# Minibinder design against a cyclic nucleotide-binding domain

The target was a cyclic nucleotide-binding domain-containing protein from Alphaproteobacteria.

Target sequence: MNENKLLDHIHFFKIFSLEEKRLILESESYFESFEPGDVIIEEGAEESNLYIIIKGEAKVTKSSHPENVLATLGGGTVMGELSFLTKRPRSSNVVAVGKVVCFSLNAESMLQLDSAMQHKIKDQLIEVLIGRLDEMNNIYLNLVR

Starting binder sequence: MKKLSKKEYIKKAKKIKRLRKKLRKLLKELKGIDLDSEEGQEILEEALDTFDEIEDIIVELRQ

All structures and binding effects here were computed, and only experiments could confirm them.

## The two binder helices

Step 1 changed leucine 27 to valine in the binder's first helix, and the variant ranked worse than the starting design, which remained the reference. Leu27 had rested against target Leu129, Ile130 and Leu133. The shorter valine may have fallen short of this hydrophobic patch, although the variant could not be placed reliably.

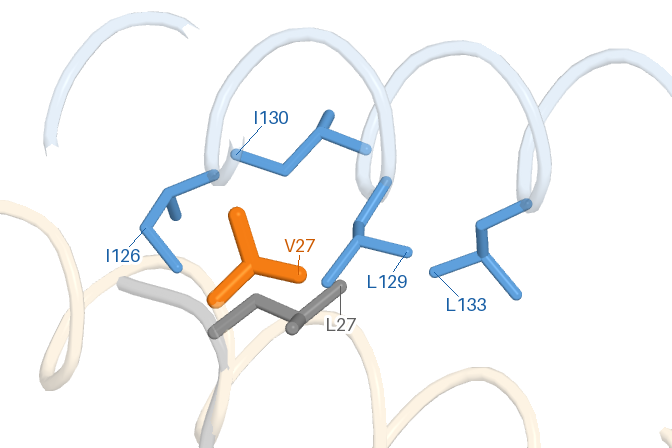
Leucine 27 to valine, overlaid on the earlier pose, with the old side chain gray, the new one orange and target Ile126, Leu129, Ile130 and Leu133 blue. Dashes in these pictures mark polar contacts in a single prediction; the discussion ignores those that don't recur across predictions.

In step 2, leucine 48 to aspartate in the second helix was predicted to be strongly beneficial. Leucine had contacted target Leu82, Thr86 and Arg88; aspartate gave up Thr86 but formed a salt bridge with Arg88. Binder Glu45 and Asp52 lost their bridges to that arginine, suggesting that position 48 was a better place for the opposing charge. This variant became the reference.

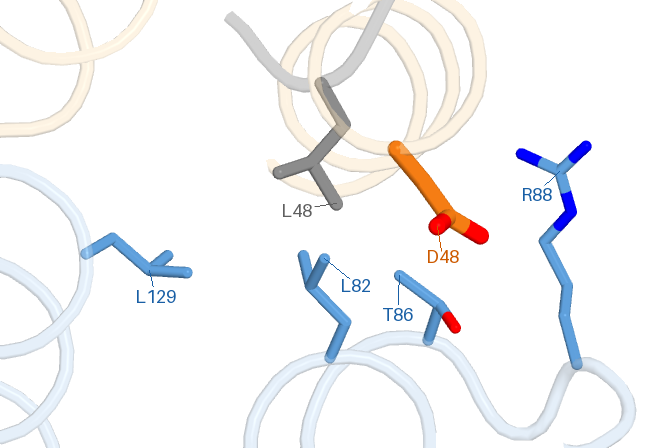
Leucine 48 to aspartate, beside target Leu82, Thr86 and Arg88.

## The connecting loop and neighboring helical faces

Step 3 combined lysine 31 to threonine and leucine 35 to valine in the binder's loop with leucine 61 to valine in the second helix. The result ranked worse. Thr31 could not replace lysine's salt bridge to target Glu127, while both valines kept the leucines' partners. The lost charge was a plausible cause, but was not tested alone.

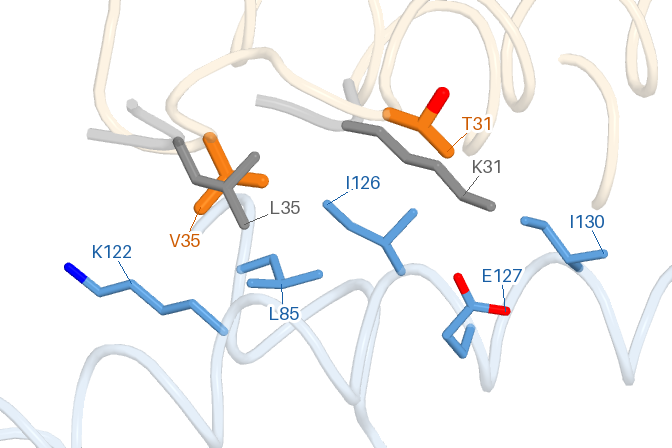
Leucine 35 to valine and lysine 31 to threonine, near target Lys122, Ile126 and Glu127.

Step 4 changed tyrosine 9 to aspartate, phenylalanine 51 to isoleucine and leucine 61 to methionine, and the variant was predicted to bind more weakly. Midway along the second helix, Ile51 retained target Leu82 and Met136 but lost Leu129 and Arg132, which the larger ring had reached. Target Leu143 kept contact with position 61 but not position 9. Either loss of packing could have mattered.

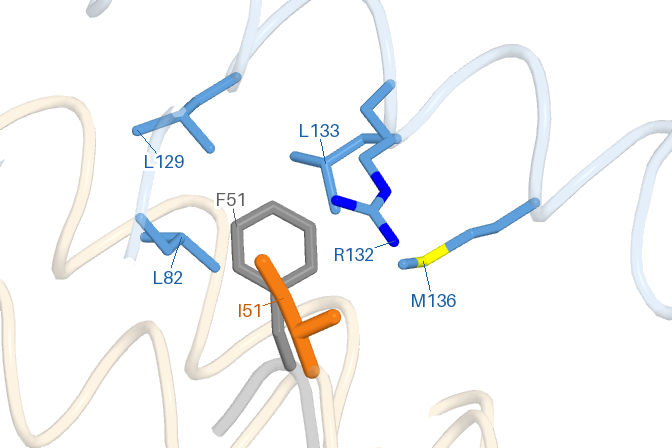
Phenylalanine 51 to isoleucine, among target Leu82, Leu129, Arg132 and Met136.

Aspartate 48 to tyrosine, in step 5, was predicted to be deleterious. Tyrosine lay against target Arg88 and Ser91 and hydrogen-bonded to the backbone of target Pro89. These interactions apparently did not repay the loss of the salt bridge.

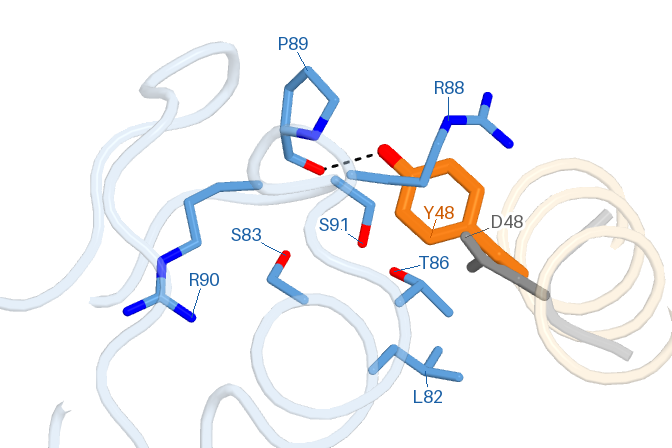
Aspartate 48 to tyrosine, beside target Arg88, Pro89 and Ser91.

Step 6 introduced leucine 35 to phenylalanine, aspartate 52 to glutamate and glutamate 55 to isoleucine, and ranked far worse. In the loop, Phe35 added target Leu85 to leucine's partners. On the second helix, Glu52 gained a salt bridge to target Lys62, and Ile55 still touched target Met136. The contacts did not explain so large a decline.

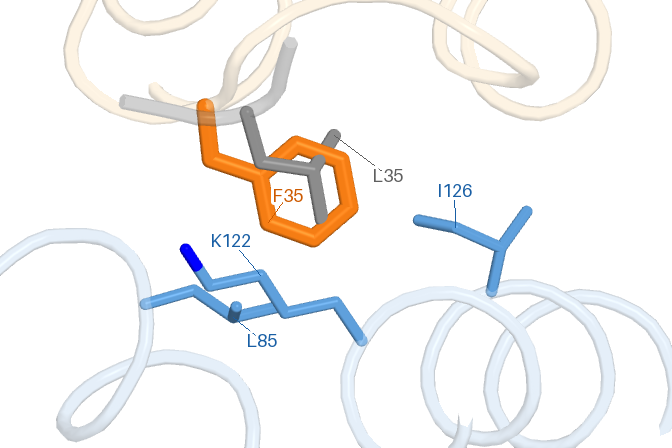
Leucine 35 to phenylalanine, with target Leu85, Lys122 and Ile126.

In step 7, glutamate 45 to asparagine in the second helix was predicted to be neutral and was not retained. Both residues lay against target Arg88 and hydrogen-bonded to it through the backbone, an interaction that probably depended little on the side chain.

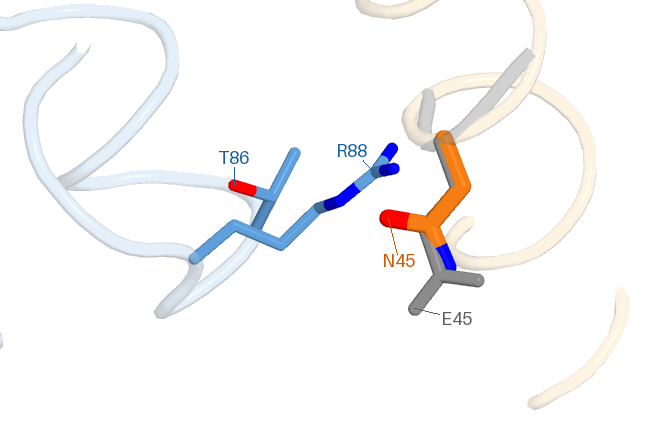
Glutamate 45 to asparagine, next to target Thr86 and Arg88.

Step 8 brought together leucine 27 to phenylalanine, lysine 31 to arginine and leucine 44 to alanine. This binder was predicted to bind much more weakly. Phe27 and Arg31 preserved their predecessors' partners, but on the second helix Ala44 touched target Thr86 instead of Leu85, and Phe51 lost target Leu129. Crowding by the new ring or a gap left by alanine might have been responsible.

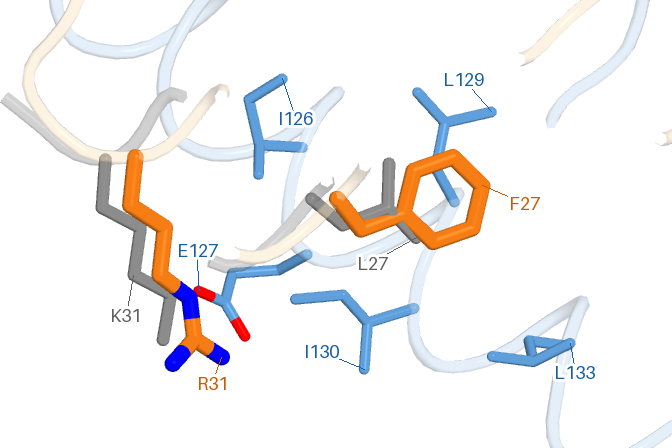
Leucine 27 to phenylalanine and lysine 31 to arginine, facing target Glu127, Leu129, Ile130 and Leu133.

Glutamine 41 to tryptophan, early in the second helix, ranked worse in step 9. Glutamine's amide had hydrogen-bonded to the backbone of target Leu85, whereas tryptophan leaned on target Thr86 and Lys87. The specific polar bond seemed more valuable than the added bulk.

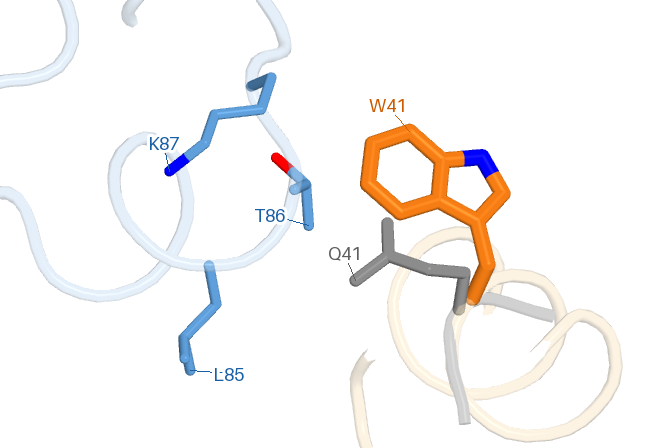
Glutamine 41 to tryptophan, alongside target Leu85, Thr86 and Lys87.

## The surface around target Leu133

Step 10 changed leucine 23 to valine, arginine 24 to glutamine and glutamate 29 to lysine, all in the first helix. Together they were predicted to be deleterious. Val23 still met target Leu133, and position 29 had no lasting contact in either form. Uncharged Gln24, however, lost arginine's salt bridge to target Asp134 and only grazed Leu133, making it the likeliest, though unproven, cause.

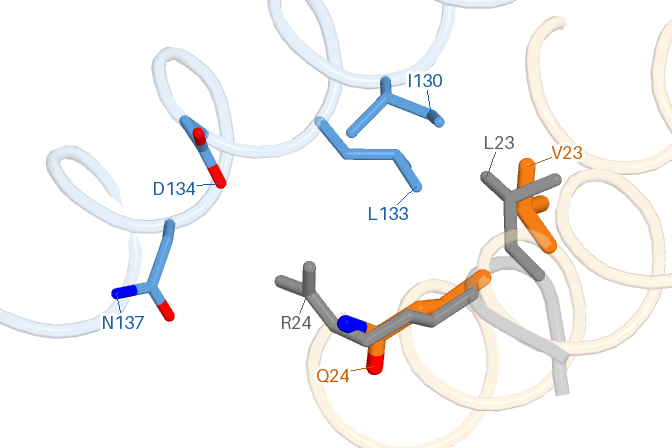
Arginine 24 to glutamine and leucine 23 to valine, near target Leu133 and Asp134.

With methionine 1 to isoleucine, leucine 27 to methionine and leucine 61 to aspartate, the step 11 variant was predicted to bind more weakly. Position 1 stayed out of the interface, Met27 lost target Leu133, and the charged Asp61 left target Leu143. The bridge from binder Arg24 to target Asp134 also disappeared, so the penalty may have been spread over several sites.

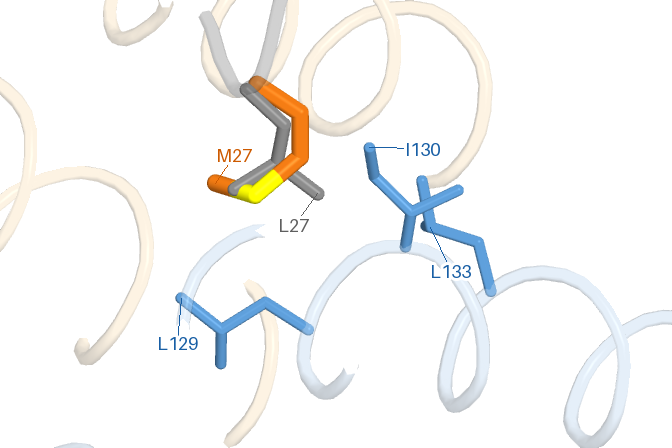
Leucine 27 to methionine, with target Leu129, Ile130 and Leu133.

## The acidic stretch of the second helix

Step 12 combined tyrosine 9 to tryptophan, glutamate 45 to glycine and aspartate 48 to glycine, and ranked worse. Trp9 added target Val144, and Gly45 kept the backbone hydrogen bond, but the side-chain contacts from positions 45 and 48 to target Arg88 vanished, including the salt bridge. Two flexible glycines may also have destabilized the helix.

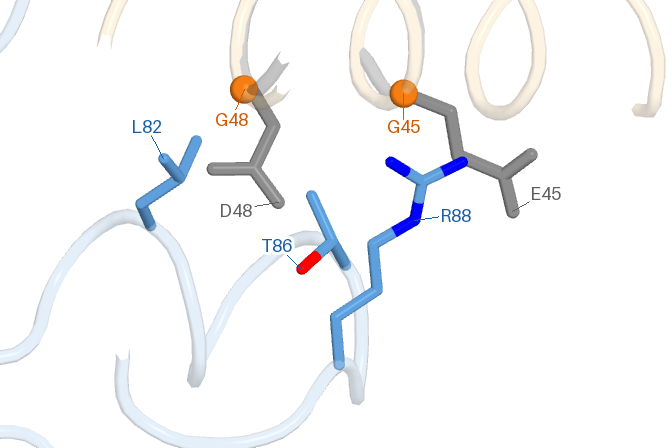
Aspartate 48 to glycine and glutamate 45 to glycine, opposite target Leu82, Thr86 and Arg88.

In step 13, glutamate 55 to aspartate ranked about level with the reference and was not carried forward. The shorter acid traded contact with target Met136 for contact with target Leu70 and a salt bridge to target Arg132, apparently an even exchange.

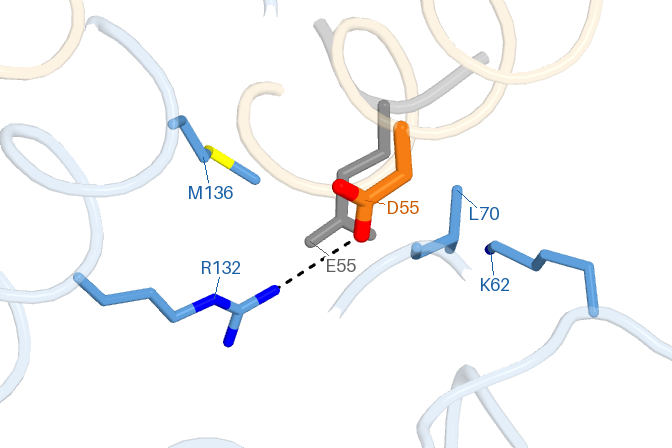
Glutamate 55 to aspartate, among target Lys62, Leu70, Arg132 and Met136.

Step 14, aspartate 48 to phenylalanine, was predicted to be strongly deleterious. The ring contacted target Leu82, Arg88 and Ser91 but could form no salt bridge. Leucine, tyrosine and phenylalanine had now all ranked below aspartate, suggesting that this site favored a small acid over a larger uncharged group.

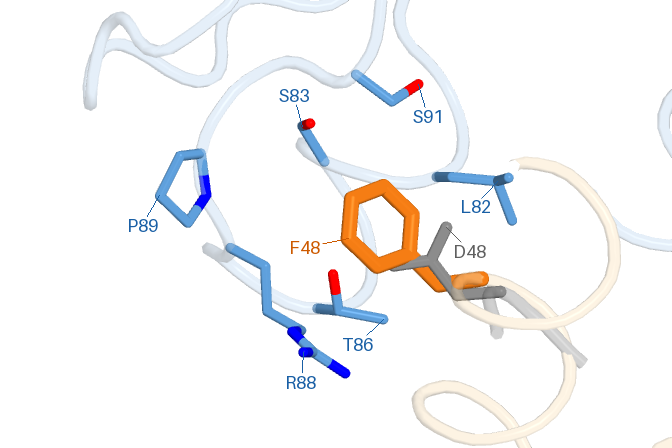
Aspartate 48 to phenylalanine, beside target Leu82, Arg88 and Ser91.

Step 15 changed leucine 44 to phenylalanine, aspartate 49 to glutamate and leucine 61 to glutamine, and ranked far worse. The leucines had contacted target Leu85 and Leu143, respectively, and Asp49 had paired with target Arg88. No dependable model of the complex emerged, so the cause remained unclear.

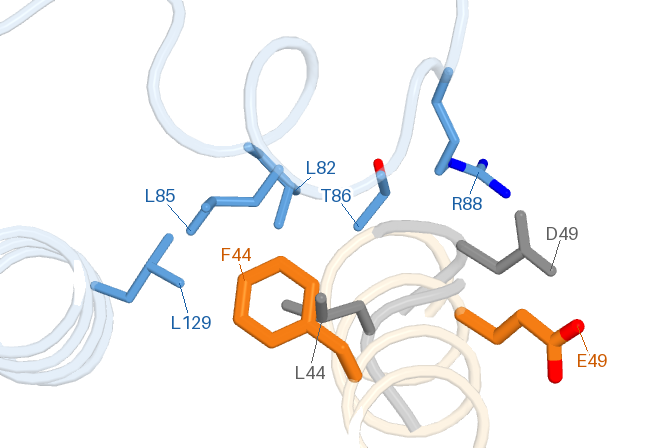
Leucine 44 to phenylalanine and aspartate 49 to glutamate, with target Leu85, Thr86 and Arg88.

## Other positions along both helices

Valine 59 to isoleucine, late in the second helix, was predicted to be neutral in step 16 and was not adopted. Neither side chain consistently touched the target, so the extra carbon presumably had little to offer.

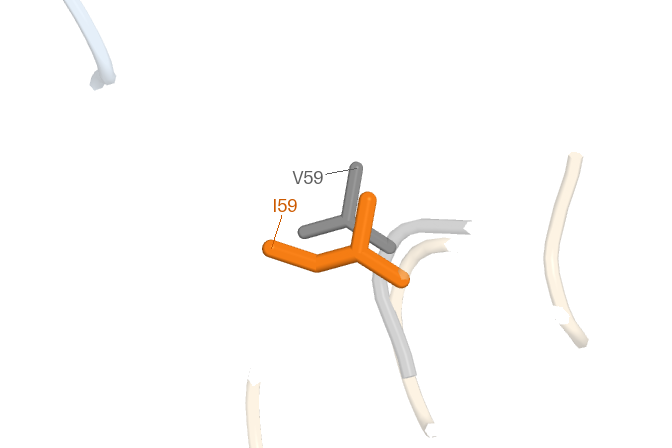
Valine 59 to isoleucine, with no target residue near enough to draw.

Step 17 joined tyrosine 9 to arginine and arginine 20 to leucine in the first helix with alanine 47 to isoleucine in the second. The variant was predicted to bind more tightly and became the reference. Leu20 gave up target Leu133 and a hydrogen bond to Asn137, but settled against target Met136, Asn137 and Tyr140. Ile47 reached target Leu82, which alanine had not. The new hydrophobic packing may have outweighed the losses, which included Tyr9's contact with target Leu143 and Lys31's bridge to target Glu127, but no single mutation could be credited.

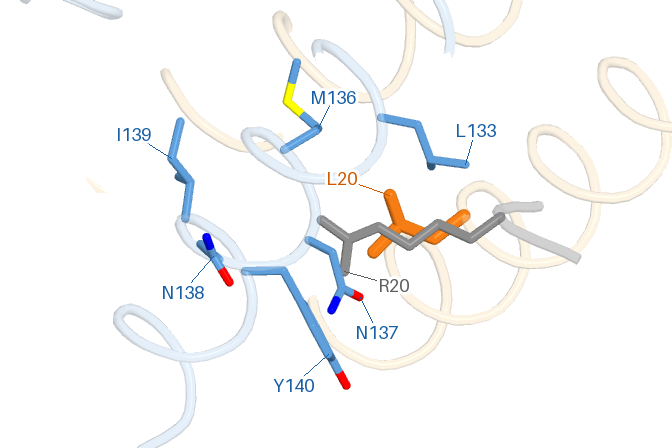
Arginine 20 to leucine, facing target Leu133, Met136, Asn137 and Tyr140.

## The whole interface

The best design carried the mutations of steps 2 and 17. It ranked far better than the start, and its interface was predicted with confidence.

Best binder sequence: MKKLSKKERIKKAKKIKRLLKKLRKLLKELKGIDLDSEEGQEILEEIDDTFDEIEDIIVELRQ

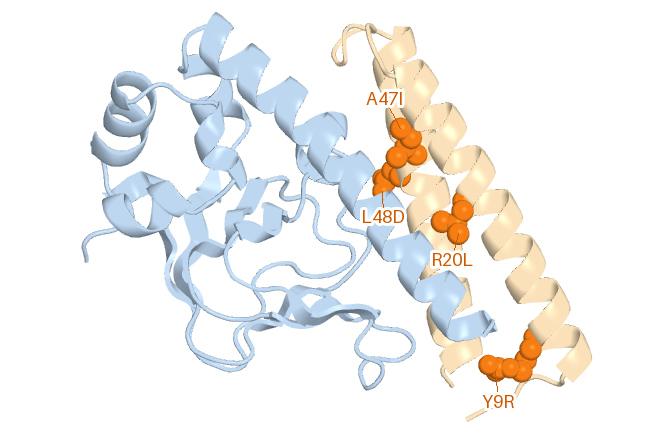
The final complex, with the target pale blue, the binder pale orange and side chains that differ from the start as orange spheres.

The predictions most clearly favored aspartate at binder position 48, which paired with target Arg88 alongside binder Asp49. They also favored hydrophobic coverage of the target's helices: leucine at 27 against Leu129, Ile130 and Leu133 and, on evidence from combined mutations only, leucines at 20, 35, 44 and 61, isoleucine at 47 and phenylalanine at 51. Around this core, the preferred designs kept Gln41 bonded to the target backbone and Arg24 paired with target Asp134, while modest changes at 45, 55 and 59 were tolerated.

The predictions disfavored leucine or aromatic rings at 48, valine at 27 and tryptophan at 41, as well as combinations that shortened the interface leucines. Bulkier side chains that made new contacts were often predicted to be poor substitutes for a well-placed polar group.